A tryptophan near the C-terminus of Brucella ribonuclease H sits among other nonpolar side chains, beside an exposed β-strand. This surface is the target for a 66-residue minibinder.

The target sequence: MNVVSGRHYLIATDGSCIRNPGRGGWSYVKQLKEGDKLLRQGANARQSSGKVTTNIKMEMTAALKAVKGIVETETPVIIISDNLMLCKGMTEWLPGWKAKGWRRTTGALENSDLWKSLDAACEGKSVHWVWVKGHAGYQLNEMADTLARNAAEGKYPNGPDSVKAMYPHWFEDHIGEL

The starting binder: MIRTYKYRDKDGEPLHISIDQSKGKTTAVVNTPNGQFFLQVSKVVDLDELKDAIAKFDRDYVLVEE

In silico complex, binder last:
Amino acid sequence: MNVVSGRHYLIATDGSCIRNPGRGGWSYVKQLKEGDKLLRQGANARQSSGKVTTNIKMEMTAALKAVKGIVETETPVIIISDNLMLCKGMTEWLPGWKAKGWRRTTGALENSDLWKSLDAACEGKSVHWVWVKGHAGYQLNEMADTLARNAAEGKYPNGPDSVKAMYPHWFEDHIGEL
Amino acid sequence: MIRTYKYRDKDGEPLHISIDQSKGKTTAVVNTPNGQFFLQVSKVVDLDELKDAIAKFDRDYVLVEE
Repeated sequence: MNVVSGRHYLIATDGSCIRNPGRGGWSYVKQLKEGDKLLRQGANARQSSGKVTTNIKMEMTAALKAVKGIVETETPVIIISDNLMLCKGMTEWLPGWKAKGWRRTTGALENSDLWKSLDAACEGKSVHWVWVKGHAGYQLNEMADTLARNAAEGKYPNGPDSVKAMYPHWFEDHIGEL
Repeated sequence: MIRTYKYRDKDGEPLHISIDQSKGKTTAVVNTPNGQFFLQVSKVVDLDELKDAIAKFDRDYVLVEE
């Protein structure tokens, strides 16, 4: 991303689903950066509200939750996902779906409510989608993957010491003063 | 030293915030019945500032005193 010198959000999102379809979880890891300086970081993870969901629904939900909380319109938001359908949907296919009333040429668009919600959440914001290969050593993606799997299984570390023990590499980054 | 506070979200659901402010930073971990989020900022902040930062991190979390 060529805006490394300025203020930006770097966000990894992921979804998990046990037995797909089945119980799921979603997560994001969000960093606010100024160039290379890390100003603030956080993470969110949640088990699916229903007992039956799918992996793609959790992937889309993670991205929606990650973007929905950002109100800045000019701060770049870089979203890293290992879900190719999500990345291609948001970068390549969505204009055609909108022009056709949220339908595919071959019929109904699956998960059209989530696609609409994602479109609305990104409206007026500077959102950029980056696909990464899953399980390929990208640290934020690996943390999001672990968070989403733990959420799907109902596993939440209690308190800062347990979170540090479970996600030690995330806590090794220096958070800048101020 | 870790300090723990009980709150409710805007819907009345219970949640717990555990806060570590050692080493000149603030780490907050919030647990709910079906989820978790955590936040680090680069300085020691008071509780009101932390609650504001949590709400800005995810607009669905407005904390209400128990």

All structures and binding changes here are computed predictions, and none was measured at the bench.

In the starting model, the binder's fourth strand pairs with the target strand running from Gln41 to Ala45, near that tryptophan, Trp170. Neighbouring binder strands cover target Pro160, while the end of the binder's helix and the following loop reach target Lys30, Asn44 and Lys65. Each variant makes one substitution in the best design so far and is compared with it.

Is Gly35→Val good or bad for binding? Very bad, the prediction says. Binder Gly35 lies in the fourth strand, just brushing target Ala45, Arg46 and Tyr156, and with valine the binder can no longer be placed reliably. The spot may lack room for a branched side chain, or need a backbone shape that glycine adopts more easily.

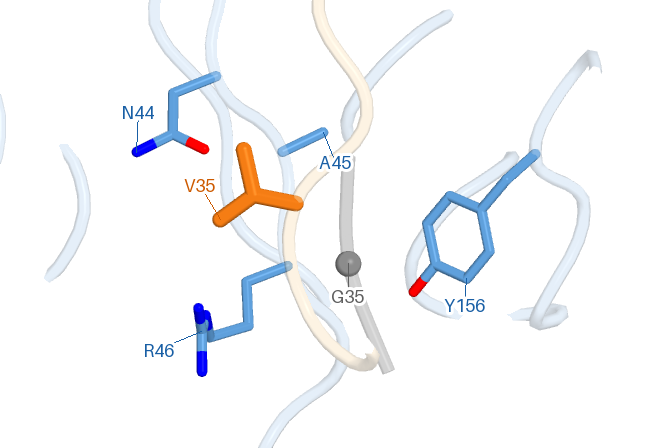
Gly35→Val is laid onto the earlier pose, with the old residue gray, the new one orange, and target Asn44, Ala45, Arg46 and Tyr156 blue. Here and below, any dashes link polar atoms that lie close in one sampled model; the text goes by what most predictions agree on, which may be fewer bonds.

Does binding rise after Asp58→Gly? No, predicted binding falls steeply. From the loop after the helix, binder Asp58 hydrogen-bonds to target Asn44. Glycine has no side chain to make that bond and also makes loops more flexible, either of which could explain why no convincing complex emerges.

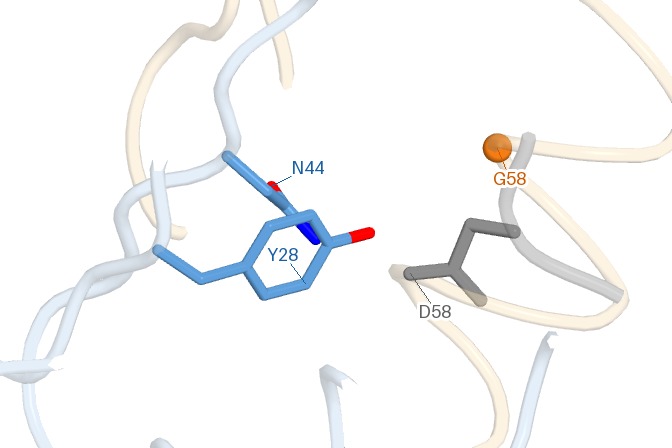
Asp58→Gly is overlaid on the earlier pose beside target Tyr28 and Asn44.

Could Phe57→Val cost the binder some of its grip? No, the modelled grip stays about as before. Phe57, in the binder's helix, rests against target Lys30 and Gly42 and hydrogen-bonds to Lys30 through its backbone. Valine gives up the packing, and binder Val41 loses touch with target Arg40, but the backbone bond survives and another forms to target Tyr28. These changes may offset each other, and Phe57 is kept.

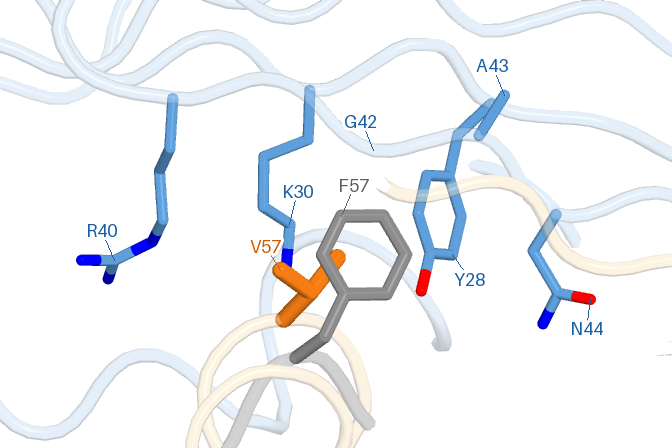
Phe57→Val is shown with target Tyr28, Lys30, Arg40 and Gly42.

Would Phe38→Arg be a gain or a loss for binding? A large predicted loss. Binder Phe38 pairs its backbone with target Ala43 and sets its ring among target Ala43, Met143, Val163, Tyr167, Trp170 and Phe171. The arginine variant has no dependable pose, plausibly because a charge is costly to bury in such a nonpolar pocket.

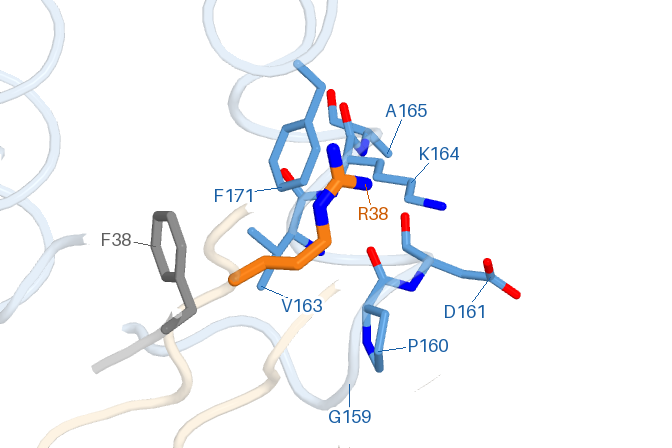
Phe38→Arg is superimposed on the earlier pose near target Pro160, Val163, Lys164 and Phe171.

In your view, does Asp20→His help or harm binding? It seemingly harms it, going by the prediction. Asp20, on the binder's second strand, lies against target Pro160 and close to the negative charge of target Asp161. Histidine keeps the proline contact and removes the apparent repulsion, so the contacts do not explain the setback.

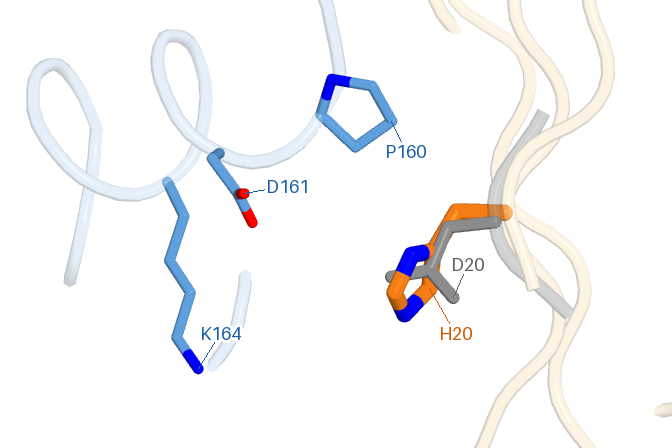
Asp20→His appears beside target Pro160, Asp161 and Lys164.

Good or bad for binding: Phe38→Asp? Bad, by a wide computed margin. Aspartate replaces the binder's ring with a short, charged group, and no trustworthy docking results. Since both charges fare poorly here, the pocket by target Trp170 probably calls for nonpolar bulk.

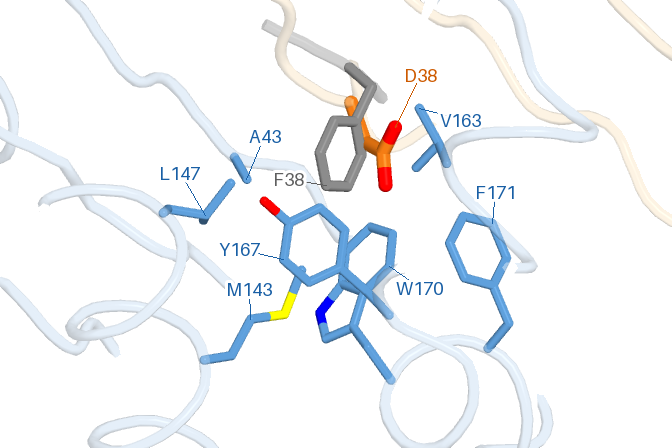
Phe38→Asp is laid onto the earlier pose among target Ala43, Met143, Val163, Tyr167 and Trp170.

Can you determine whether binding rises after Tyr61→Gln? It stays roughly flat in the prediction. Binder Tyr61, in the loop after the helix, hydrogen-bonds to target Arg46, whereas glutamine only grazes target Asn44 and Arg46. The bond therefore seems to contribute little, though with nothing gained the tyrosine stays.

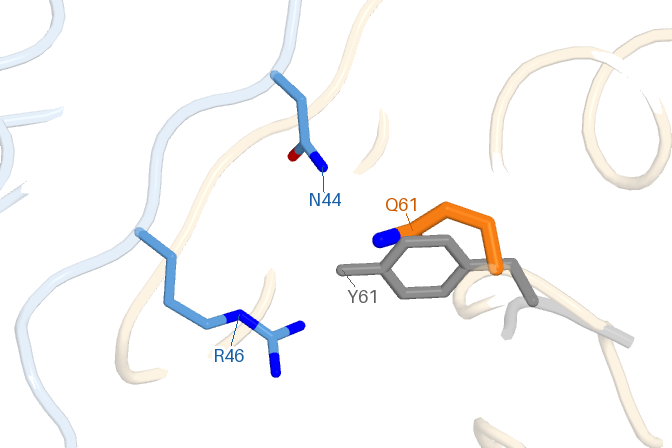
Tyr61→Gln is shown next to target Asn44 and Arg46.

Could Phe57→Pro loosen the binder's hold on the target? Yes, the predicted hold loosens greatly, leaving its position uncertain. Valine showed that the ring's packing against target Lys30 and Gly42 can be spared, which points to the backbone. Proline lacks an amide hydrogen and may distort the end of the helix, displacing the backbone bond to Lys30 that both phenylalanine and valine make.

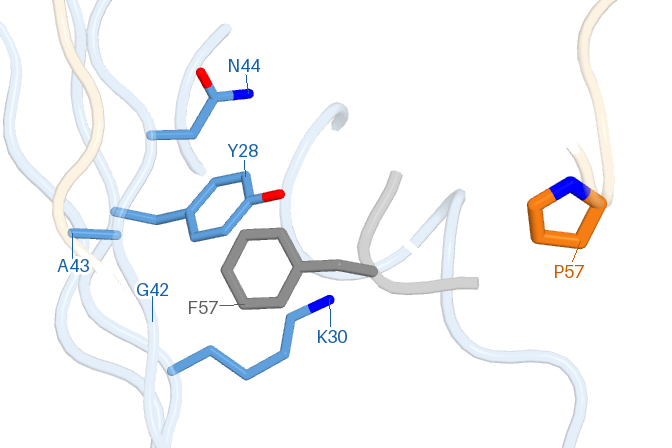
Phe57→Pro is overlaid on the earlier pose near target Tyr28, Lys30 and Gly42.

Would Phe38→Tyr be a gain or a loss? A predicted loss, though milder than with the charged residues. Tyrosine keeps the strand pairing and still touches target Ala43, Val163 and Trp170, but no longer Met143, Tyr167 or Phe171. New contacts from binder Val41 and Ser42 to the target's C-terminal tail do not make up the difference. Even an added hydroxyl appears too polar or too bulky for this pocket.

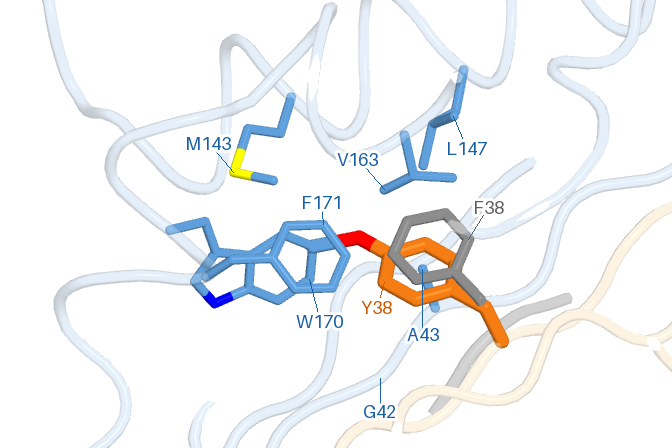
Phe38→Tyr is shown among target Ala43, Met143, Val163, Trp170 and Phe171.

Would you call Phe37→Arg a gain or a loss for binding? Seemingly a heavy loss, as modelled. Binder Phe37 projects from the opposite face of the strand to Phe38 and leans on target Asn44. With arginine, no clear binding arrangement is found. Losing the flat ring may be responsible, perhaps compounded by placing a positive charge near target Arg46.

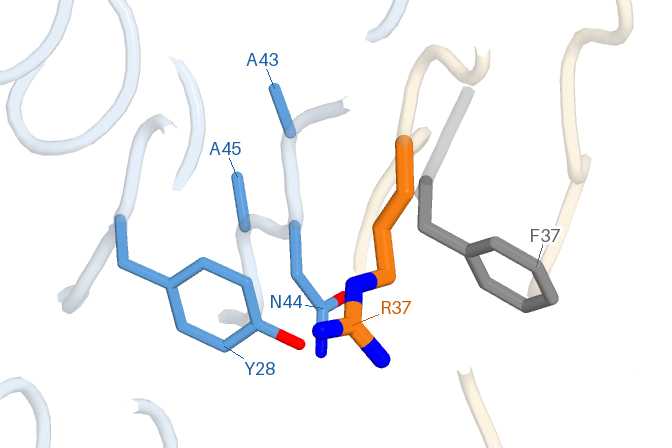
Phe37→Arg is superimposed on the earlier pose by target Tyr28, Ala43, Asn44 and Ala45.

Is Ser42→Phe good or bad for binding? Good, according to the prediction. Ser42, in the loop just past the binder's fourth strand, hardly reaches target Leu39 and Leu178. Phenylalanine spreads across target Leu38, Leu39 and Arg40, probably covering nonpolar surface that serine is too small to shield. This variant becomes the best design so far.

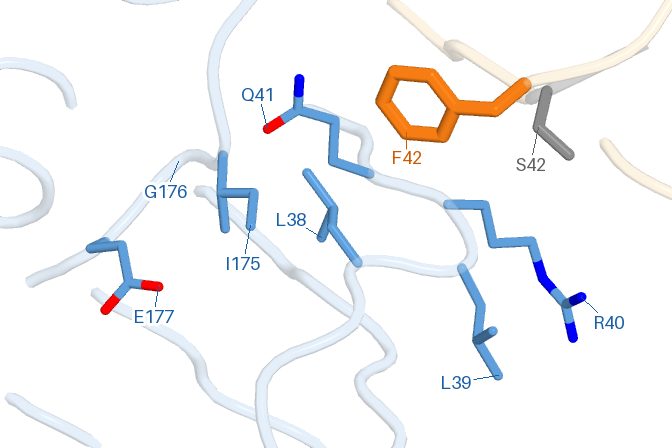
Ser42→Phe appears with target Leu38, Leu39, Arg40 and Gln41.

Does binding rise after Asp20→Asn? No, it is predicted to fall. In the design carrying Phe42, binder Asp20 also forms a salt bridge with target Lys164. Asparagine retains only the contact with target Pro160, while binder Ile2 parts from that proline and binder Phe38 from target Tyr167. Taken with the histidine result, this suggests that the negative charge is useful despite nearby target Asp161.

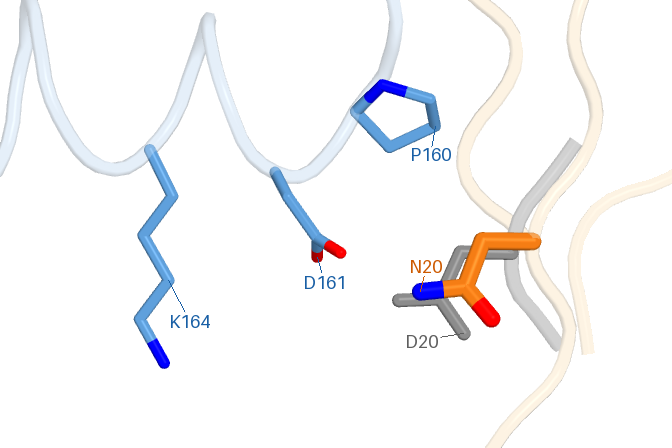
Asp20→Asn is shown beside target Pro160, Asp161 and Lys164.

Could Val41→Leu cost the binder some of its grip? No, the computed grip tightens. At this end of the binder's fourth strand, both side chains lie against target Arg40, and with leucine, binder Gln40 also touches target Phe171. The longer side chain may fit the arginine's hydrocarbon stem better. Leu41 is carried forward with Phe42.

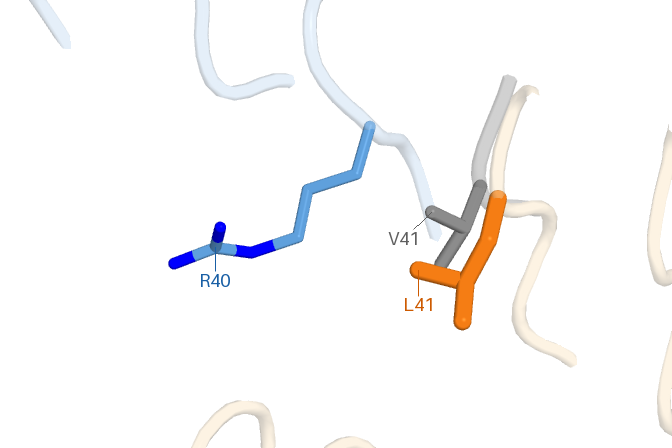
Val41→Leu is shown against target Arg40.

Would Phe37→Asp be a gain or a loss for binding? A large loss is predicted. Aspartate stays against target Asn44, hydrogen-bonds to it and forms a salt bridge with target Arg46. However, binder Asp60 loses its salt bridge to target Lys65, and binder Tyr61 loses its hydrogen bond and packing with Asn44. Since arginine also did badly, the ring may help hold the binder's nearby loop in place, a role that new polar bonds do not fill.

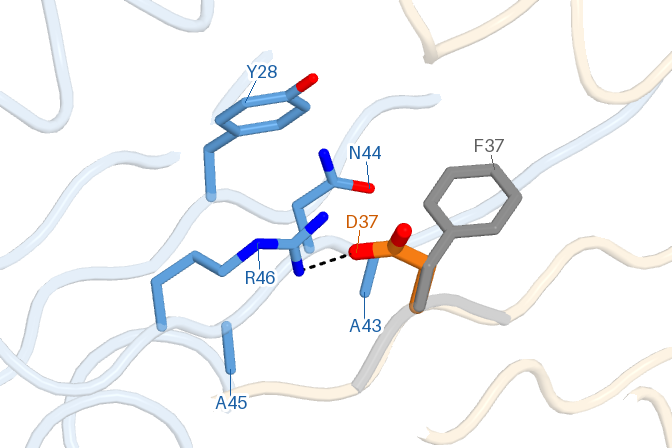
Phe37→Asp appears with target Tyr28, Ala43, Asn44 and Arg46.

In your view, is Gln36→Val a gain or a loss? Seemingly a gain in predicted binding. Like glutamine, valine in the binder's fourth strand pairs with the backbone of target Ala45 and rests on target Tyr156 and Pro157, but it cannot keep the side-chain hydrogen bond to Pro157. Elsewhere, binder His16 and Asn31 gain contacts with target Asn158, and binder Arg59 with target Gly69. Binder Ser18, Asp20 and Phe37 lose theirs with target Pro160, Lys164 and Ala43, respectively, so the Asp20 salt bridge appears dispensable. Valine's preference for β-strands may steady the pairing, and the substitution is kept.

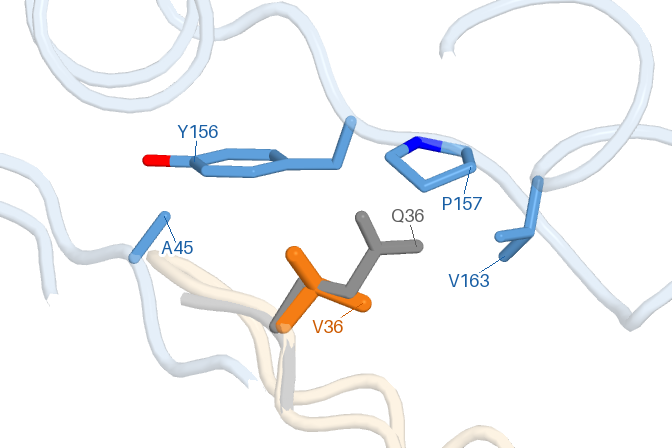
Gln36→Val is shown with target Ala45, Tyr156, Pro157 and Val163.

The best design overall carries Gln36→Val/Val41→Leu/Ser42→Phe. It is predicted to bind far better than the starting binder, with a confidently modelled interface.

Its sequence: MIRTYKYRDKDGEPLHISIDQSKGKTTAVVNTPNGVFFLQLFKVVDLDELKDAIAKFDRDYVLVEE

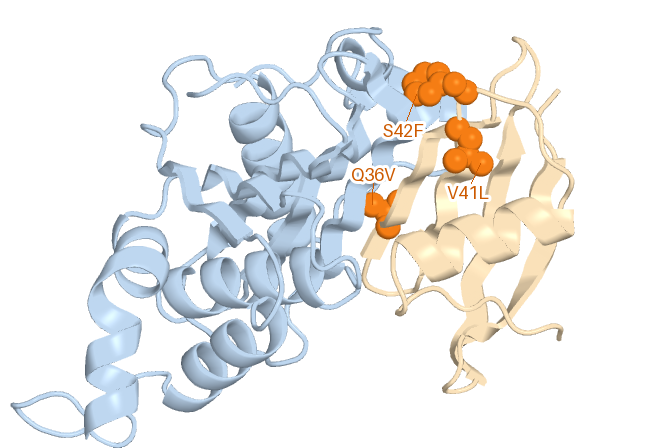
The final complex shows the target in pale blue and the binder in pale orange, with the side chains from Gln36→Val/Val41→Leu/Ser42→Phe as orange spheres.

For this target, the predictions favor a binder strand whose positions 36, 38 and 40 pair with the backbone of target Ala45, Ala43 and Gln41, supported by nonpolar side chains. Of the residues tried, phenylalanine does best at binder position 38, in the pocket by target Trp170, and at 37, against target Asn44. Valine suits position 36, beside target Tyr156 and Pro157, while leucine at 41 and phenylalanine at 42 cover the target stretch from Leu38 to Arg40. The predictions also favor keeping the binder's small Gly35, its hydrogen-bonding Asp58 and its acidic Asp20. Binder positions 57 and 61 are more forgiving, tolerating valine and glutamine, respectively.

The choices to avoid in the binder are a charge at 37 or 38, a hydroxyl on the ring at 38, a branched side chain at 35, proline at 57 and glycine at 58. Adding a salt bridge or removing an apparent repulsion is no guarantee of better predicted binding here, where the gains come from nonpolar side chains in and just beyond the paired strand.